# Mutating an antibody Fv against a response regulator's winged-helix domain

The target, a DNA-binding domain from a Terrabacteria response regulator: MEFELLAVLAAGSGEAISRSTLLKKVWGYDGNGDTRLVNVHIQRLRAKVEDDPEKPQIIVTVRGIGYKFVTPSPLSGQTA

The starting Fv: VH: DVQLQESGPGLVKPSQSLSLTCTVTGYSITQYQLWNWIRQFPGNKLEWMGYIFVIGYTAYNPSLKSRISITRDTSKNQFFLQLNSVTTEDTATYYCAIMDGAEWYWGQGTLVTVSA VL: DIVLTQSPTIMSVSPGEKVTLTCSASSSVSSNFLYWYQQKPGSSPKVWIYSASKLASGVPARFSGSGSGTSYSLTISSMEAEDAASYFCLQISVGLWTFGGGTKLELK

Folding the sequences together gives this model.
């Protein structure tokens, strides 16, 4: 579930995606779902991918809109 | 200057496996991006085949799910397509591609012909 | 399970004419995840419009995108010779990305 949510955010072209859109895309809800479910899964996702979940840099809140995915800077020559 | 380059055999016999490599330069495949394989059939129809993502998470087109595998080698900065049990219907140009925000990077494509 | 239908399959237009290409979805799709691609013969596809209406980098201002739900359009306000290409729409959903069949835009 969390990786499906992250994949949807990554596919969003860096645009802010509303919680209702995320509910539909990830959970299949057609406008009837509880958008607070998105917040819970964003919190869990941040705990997995952010260096500091309290200061998120990859999964960013856009006030009044939703969440966006911020692409990390490209790095070359970095070991796996 | 991100570049993607497909490589592999251009001719595969029916019932065998198709194997392709995407070699990536200017960008690490360990980044949080969707690393895709997409093919284009004769007649120009495009089909998304699948992607590999963070920690090896994959998603596949349901029509291919029984036959497809996408893997990666982070030490070589490469990701791979394997398509099993091919038929002549799998003849297509195969592309690797990534999404990076609003930017998309595509390889040049490689033609794979499935023929006896 | 979403089918994207693009019509017409081939469109021939004169320089300076307004062009409207359509993409119809079998069920509602989110405009955030609706793309248009341009492809010229011998080249890989290039993203042209993202989020239904936003122009990719380097795309001329004569292009625009619009639509929502099941109906989307790409418009060229005045046809130029360099705009002759195939145009594909794409929708992205969890576990399935679907391309339209494309419209080949030709210069008359």
């Amino acid at each position: 579930m969390e990786f499906e949510l992250l994949a949807v955010l990554a596919a969003g072209s860096g645009e802010a995606i509303s919680r209702s859109t995320l509910l539909k895309k990830v959970w299949g809800y057609d406008g009837n779902g509880d958008t607070r479910l998105v917040n819970v899964h964003i919190q869990r996702l941040r705990a997995k991918v952010e260096d500091d979940p309290e200061k998120p840099q990859i999964i960013v809140t856009v006030r009044g809109i939703g969440y966006k995915f911020v692409t990390p800077s490209p790095l070359s020559g970095q070991t796996a | 200057d991100v570049q993607l380059q497909e490589s592999g055999p251009g001719l595969v016999k029916p019932s065998q496996s198709l194997s392709l490599t995407c070699t990536v330069t200017g960008y690490s495949i360990t980044q949080y991006q969707l690393w895709n394989w997409i093919r284009q059939f004769p007649g120009n129809k495009l089909e998304w085949m699948g992607y590999i993502f963070v920690i090896g998470y994959t998603a596949y087109n349901p029509s291919l799910k029984s036959r497809i595998s996408i893997t990666r080698d982070t030490s070589k900065n490469q990701f791979f397509l394997q398509l099993n049990s091919v038929t002549t219907e799998d003849t297509a140009t195969y592309y690797c591609a990534i999404m990076d925000g609003a930017e998309w990077y595509w390889g040049q494509g490689t033609l794979v012909t499935v023929s006896a | 399970d979403i089918v994207l239908t693009q019509s017409p399959t081939i469109m021939s237009v004169s320089p300076g004419e307004k062009v409207t290409l359509t993409c119809s979805a079998s069920s509602s799709v989110s405009s955030n995840f609706l793309y248009w691609y341009q492809q010229k013969p011998g080249s890989s596809p290039k993203v042209w419009i993202y989020s239904a209406s936003k122009l990719a980098s380097g795309v001329p201002a004569r292009f625009s995108g619009s639509g929502s739900g099941t109906s989307y359009s790409l418009t060229i306000s005045s046809m130029e010779a360099e705009d002759a290409a195939s145009y594909f729409c794409l929708q992205i959903s969890v576990g399935l990305w679907t391309f339209g069949g494309g419209t080949k835009l030709e210069l008359k």

The site centres on the target's first helix, from Phe3 to Ala11, and the following loop, which carries Ser13 and Glu15. Target Lys25 lies on one flank, with Val49, Ile58, Phe69, Thr71 and Pro72 on the other. Antibody residues are labelled heavy or light and numbered sequentially along each chain.

All structures here are computed, and every outcome rests on a predicted interface score instead of a measured affinity. Each variant is compared with the working design, the best so far.

## Heavy Thr30 to Ser, light Ser93 to Asp

Predicted affinity is essentially unchanged, and neither mutation is kept. Heavy position 30 makes no steady contact either way. Light Asp93 could complement the charge of target Lys25, but only grazes it, as the serine does.

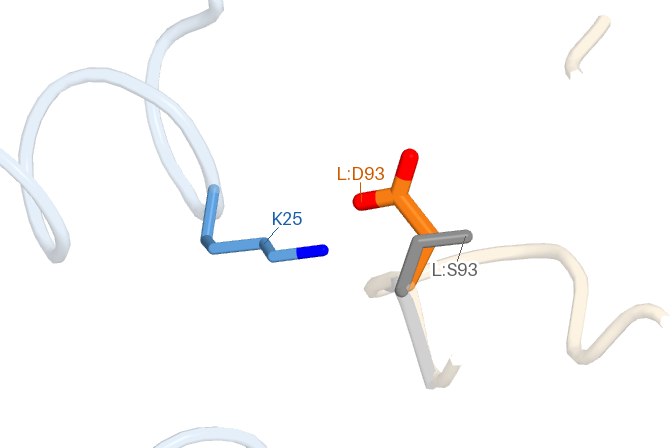
Light Ser93 to Asp near target Lys25, with the old side chain gray, the new one orange and target residues blue. Each close-up shows one of several predicted models, with close polar atoms joined by dashes; some don't hold up in repeat predictions, and the text doesn't count them.

## Heavy Leu34 to Phe, heavy Ala102 to Val

Predicted affinity is much lower, and no reliable pose emerges. Heavy Leu34 in CDR-H1 rests against target Ala10 and Ala11, while heavy Ala102 brushes target Ser13. Both replacements add bulk, so either could crowd the site.

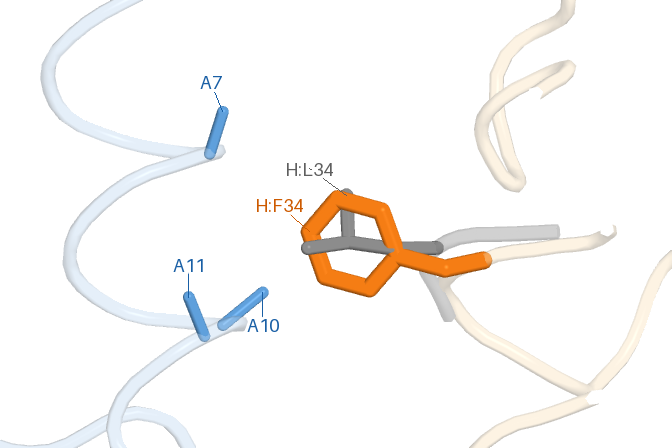
Heavy Leu34 to Phe, with target Ala7, Ala10 and Ala11.

## Heavy Met99 to Tyr, light Ser51 to Met

This variant is far inferior by the score and cannot be placed with confidence. Heavy Met99 in CDR-H3 lies against target Ala11, where a rigid ring may fit less easily than a flexible chain. Light Ser51, at the edge of target Glu15, also grows, leaving the cause open.

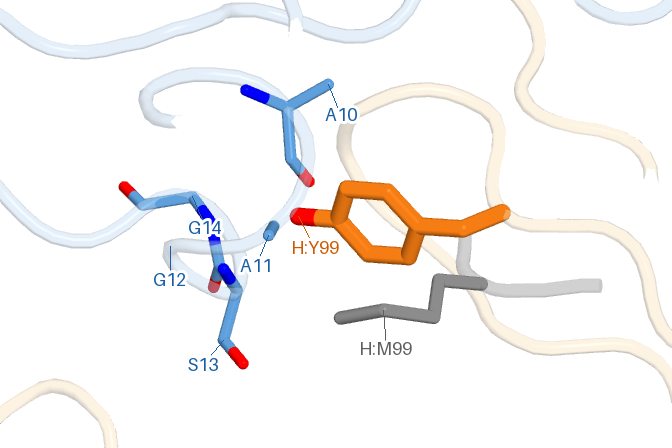
Heavy Met99 to Tyr, overlaid on the earlier pose, with target Ala10 through Gly14.

## Heavy Tyr32 to Trp, light Phe33 to Tyr

Predicted affinity is higher, and this becomes the working design. Heavy Trp32 covers the same nonpolar patch as the tyrosine, target Val49, Ile58, Phe69 and Pro72, with a larger ring. Light Tyr33 in CDR-L1 keeps the packing against target Val8, Ala11, Gly12, Ile17 and Lys25 and adds a hydrogen bond to the Val8 backbone. Both plausibly help, though neither is isolated.

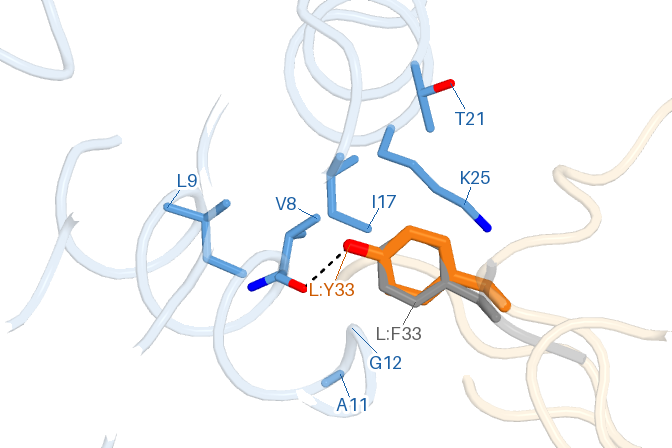
Light Phe33 to Tyr, with target Val8, Ala11, Gly12, Ile17 and Lys25.

## Heavy Asp100 to Phe, light Tyr33 to Phe

The pair is inferior by the score. Light position 33 loses its hydrogen bond to target Val8 and its contact with Gly12. Heavy position 100 trades a hydrogen bond to target Thr71 for packing along Thr71 to Pro74, while heavy Trp32 loses target Pro72. The added packing apparently does not repay these losses.

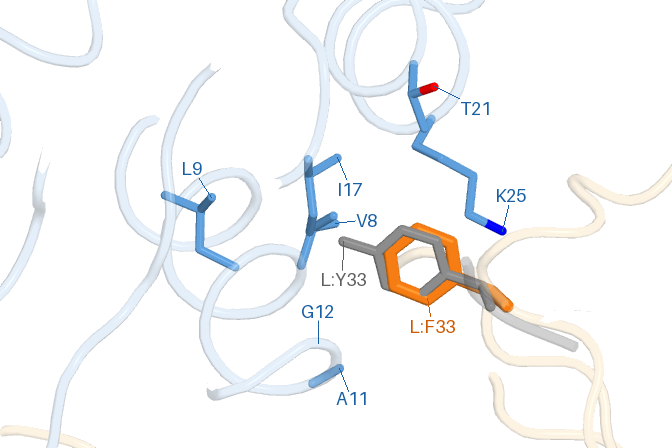
Light Tyr33 to Phe, with target Val8, Ala11, Gly12, Ile17 and Lys25.

## Heavy Trp32 to Tyr, heavy Leu34 to Phe

Predicted affinity falls steeply, with no dependable pose. Heavy Tyr32 already sits on the target's Phe69 patch in the starting design, so suspicion falls mainly on the ring replacing heavy Leu34 against the helix alanines.

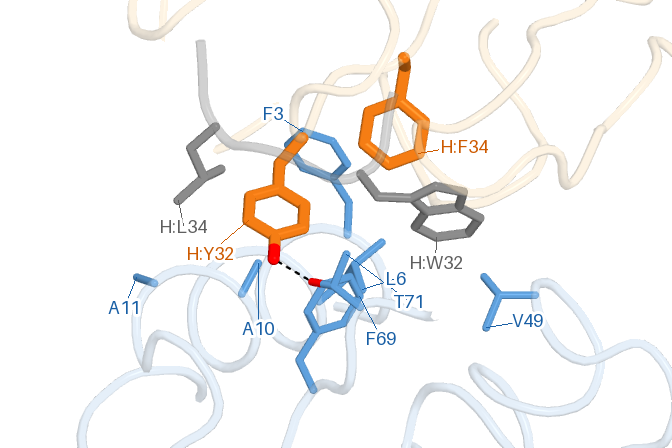
Heavy Trp32 to Tyr and Leu34 to Phe, with target Ala10, Ala11, Val49 and Phe69.

## Light Tyr33 to Met, light Tyr50 to Lys

By the score this variant is far inferior, and its placement is uncertain. Methionine lacks the ring and hydroxyl that light Tyr33 presents to target Val8 and its neighbours. Lysine replaces a framework ring lying against target Ser13. Either loss could matter.

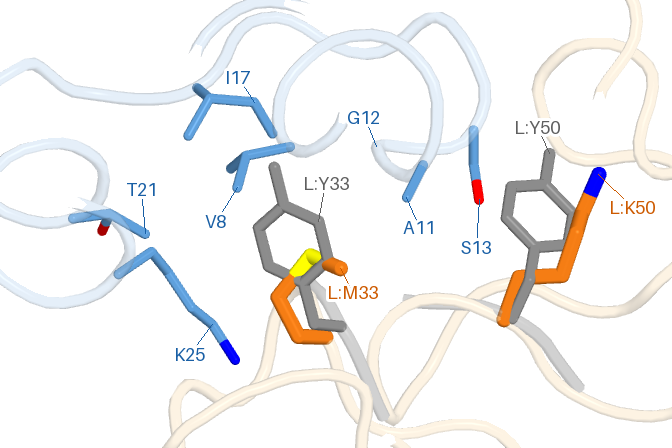
Light Tyr33 to Met and Tyr50 to Lys, overlaid on the earlier pose, with target Val8, Ser13, Ile17 and Lys25.

## Heavy Trp32 to Leu, heavy Leu34 to Tyr

Much lower predicted affinity comes with an unresolved pose. Leucine offers less surface than tryptophan to the target's Phe69 patch, while tyrosine brings bulk and a polar tip to target Ala10 and Ala11. Their effects cannot be separated.

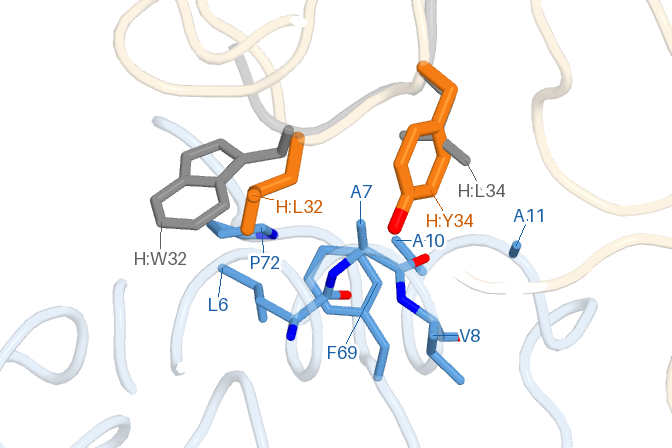
Heavy Trp32 to Leu and Leu34 to Tyr, overlaid on the earlier pose, with target Ala10, Ala11, Phe69 and Pro72.

## Heavy Gln33 to Tyr, heavy Leu34 to Ile

The variant is far inferior by the score and yields no trustworthy complex. Heavy Gln33 only skims target Thr71. Isoleucine matches leucine's size but branches nearer the backbone, so if heavy position 34 is responsible, shape matters as well as bulk.

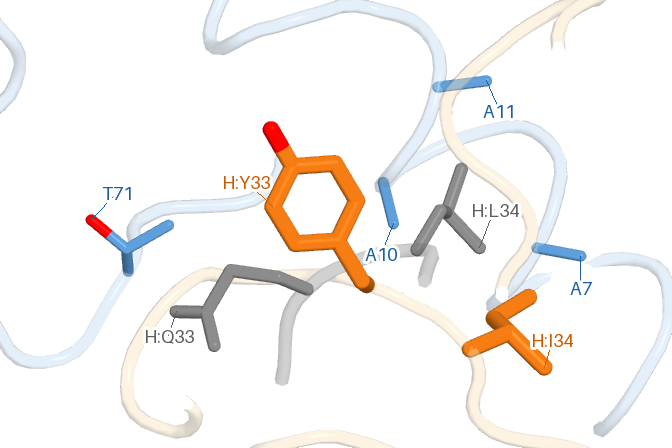
Heavy Gln33 to Tyr and Leu34 to Ile, with target Ala7, Ala10, Ala11 and Thr71.

## Heavy Trp32 to Tyr, heavy Ala102 to Pro

Predicted affinity is far lower, again without a reliable pose. Since the starting design accommodates heavy Tyr32, proline is the likelier cause. It replaces an alanine now packed against target Ser13 and could distort the CDR-H3 backbone.

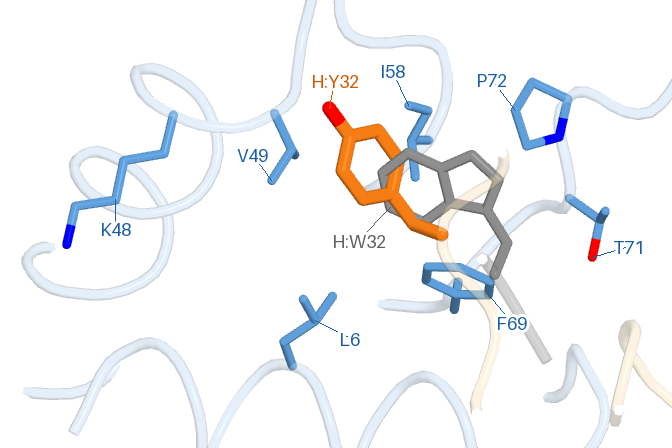
Heavy Trp32 to Tyr, with target Val49, Ile58, Phe69 and Pro72.

## Heavy Leu34 to Ile, light Lys54 to Arg

These conservative mutations give much lower predicted affinity and no settled pose. Arginine could in principle preserve light Lys54's salt bridge with target Glu15. Heavy Ile34 now recurs with a different partner, suggesting that it fits the helix alanines poorly.

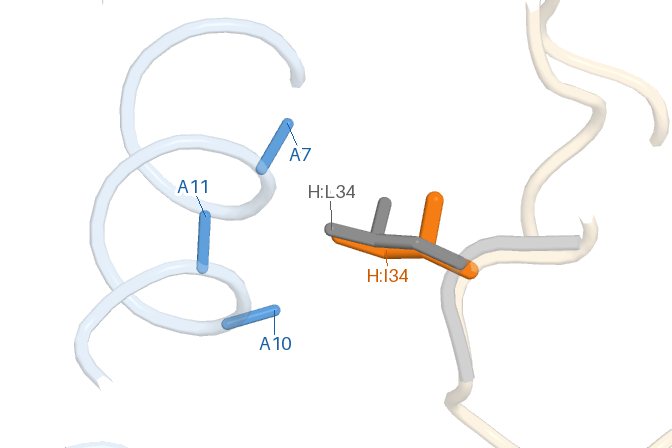
Heavy Leu34 to Ile, overlaid on the earlier pose, with target Ala7, Ala10 and Ala11.

## Heavy Thr30 to Ser, heavy Ile55 to Phe

This variant is superior by the score, and both mutations join the working design. Heavy Ile55 in CDR-H2 reaches only target Phe3, whereas the longer phenylalanine also reaches Val49. Nearby, heavy Tyr51 and Tyr57 gain packing against target Ala7 and Glu4, respectively. Heavy Ser30 makes no steady contact and appeared in the earlier neutral pair, so the ring is the probable contributor.

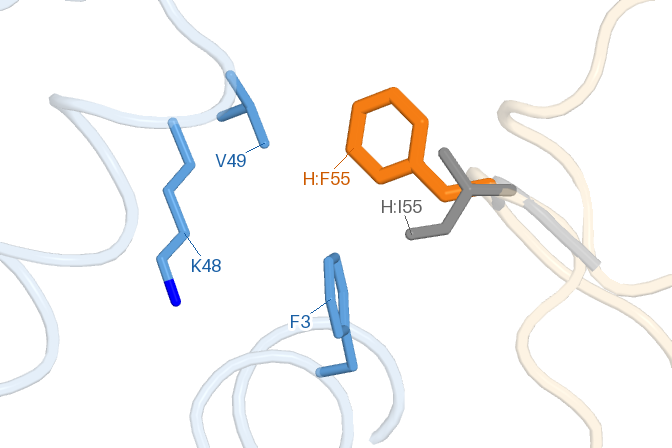
Heavy Ile55 to Phe, with target Phe3, Lys48 and Val49.

## Heavy Val54 to Phe, heavy Asp100 to Val

Predicted affinity drops sharply, and no convincing pose remains. Heavy Val54 lies against target Phe3, where another ring beside heavy Phe55 may lack room. Valine at heavy position 100 also cannot reproduce aspartate's side-chain hydrogen bond to target Thr71.

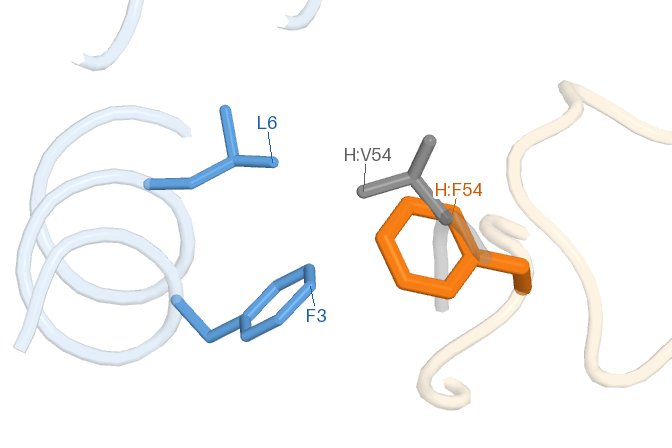
Heavy Val54 to Phe, with target Phe3 and Leu6.

## Heavy Tyr27 to Asn, light Tyr35 to Trp

Higher predicted affinity makes this the working design. Heavy position 27 goes from no steady contact to brushing target Pro74. Light Trp35 packs against target Ser13 but gives up the tyrosine's hydrogen bonds to Ser13 and the Ala11 backbone. CDR-H2 also loses some packing against the target helix. The contacts do not explain the gain.

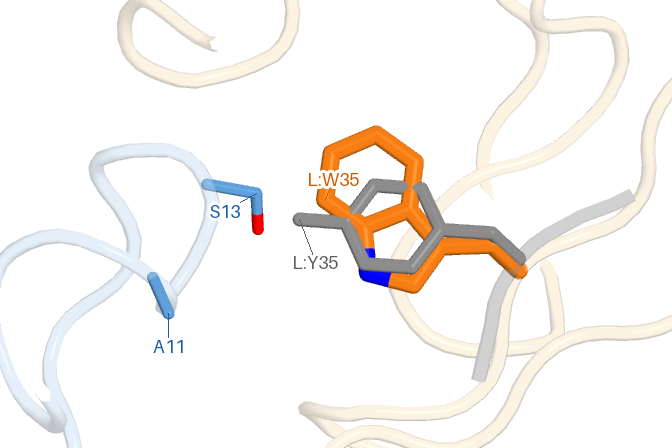
Light Tyr35 to Trp, with target Ala11 and Ser13.

## Heavy Phe53 to Ile, light Ser51 to Ala

The result is far inferior by the score. Heavy Phe53 spans target Leu6, Ala7 and Ala10, but isoleucine retains only Leu6, and heavy Phe55 loses target Val49. Light Ala51 lacks the hydroxyl that now hydrogen-bonds to target Ser13. Both mutations remove contacts, and new packing against target Ala7 from heavy Leu34 and Tyr51 evidently fails to compensate.

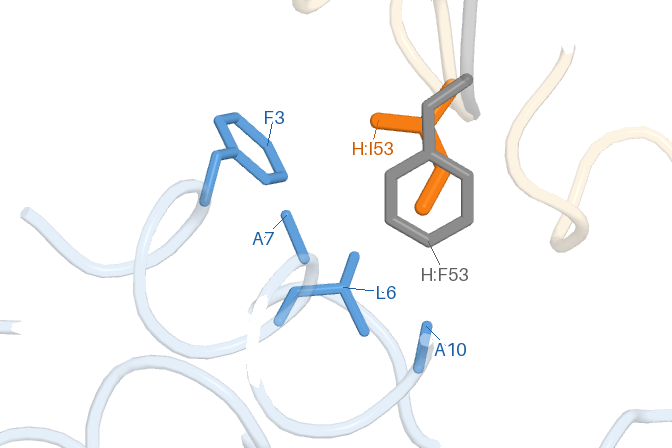
Heavy Phe53 to Ile, with target Phe3, Leu6, Ala7 and Ala10.

## Heavy Gly101 to Glu, heavy Ala102 to Gly

Predicted affinity is lower. Heavy Gly101 only grazes target Ser13 and Gly14, while glutamate packs against Gly14 and hydrogen-bonds to the side chain and backbone of target Thr71. Heavy position 102 stays marginal. These contacts do not account for the decline, which might reflect a partly buried charge or altered CDR-H3 flexibility.

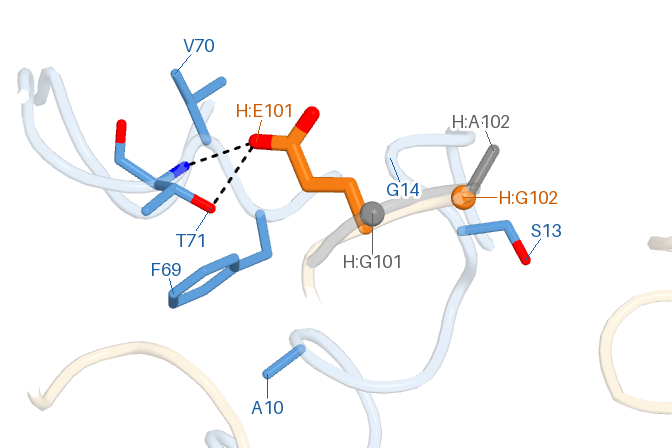
Heavy Gly101 to Glu and Ala102 to Gly, with target Ser13, Gly14 and Thr71.

## Heavy Asn27 to Phe, heavy Leu34 to Arg

By the score this pair is far inferior, with no credible pose. Heavy position 27 is peripheral, near target Pro74, and held a ring in earlier working designs. The stronger suspect is arginine, which puts a long, charged chain where heavy Leu34 meets nonpolar target Ala10 and Ala11.

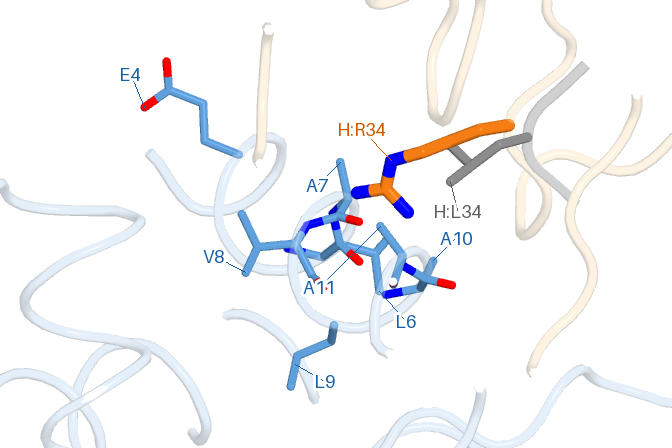
Heavy Leu34 to Arg, overlaid on the earlier pose, with the target helix from Glu4 to Ala11.

## The resulting design

The best design carries heavy Asn27, Ser30, Trp32 and Phe55, with light Tyr33 and Trp35. Its predicted affinity is much higher than the starting design's, and its interface is modelled with confidence.

Its sequence: VH: DVQLQESGPGLVKPSQSLSLTCTVTGNSISQWQLWNWIRQFPGNKLEWMGYIFVFGYTAYNPSLKSRISITRDTSKNQFFLQLNSVTTEDTATYYCAIMDGAEWYWGQGTLVTVSA VL: DIVLTQSPTIMSVSPGEKVTLTCSASSSVSSNYLWWYQQKPGSSPKVWIYSASKLASGVPARFSGSGSGTSYSLTISSMEAEDAASYFCLQISVGLWTFGGGTKLELK

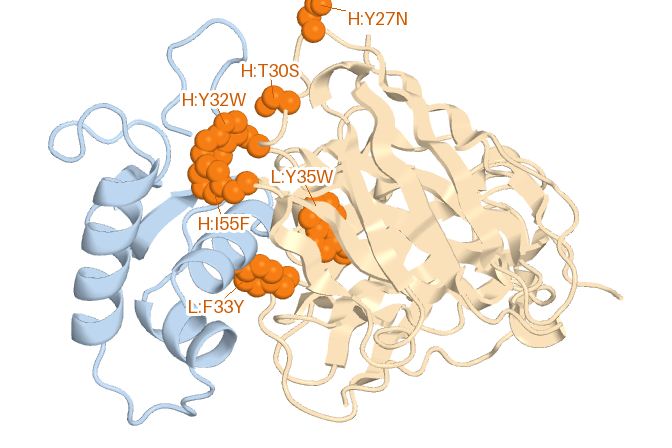
The final complex, with the target pale blue, the binder pale orange and side chains that differ from the start as orange spheres.

## What this target wants

The predictions favor close nonpolar packing along the target's first helix, with heavy Phe53 across target Leu6, Ala7 and Ala10, heavy Leu34 on Ala10 and Ala11, and heavy Met99 and light Ile92 on Ala11. Aromatics suit the flanks: heavy Trp32 on the Phe69 patch, heavy Phe55 against target Val49, heavy Tyr57 on target Phe3, and light Trp35 and Tyr50 on target Ser13.

The favored polar contacts are light Tyr33 to the target Val8 backbone, light Ser51 to target Ser13, light Lys54 to target Glu15, and heavy Asp100 to target Thr71.

Above all, the predictions favor leaving heavy Leu34 alone, since every variant replacing it loses a reliable pose. They also discourage bulkier residues at heavy 54, 99 and 102, nonpolar ones at heavy 100, and removing the rings at heavy 53 or light 33. Mutations always come in pairs here, so each single-position preference remains an inference.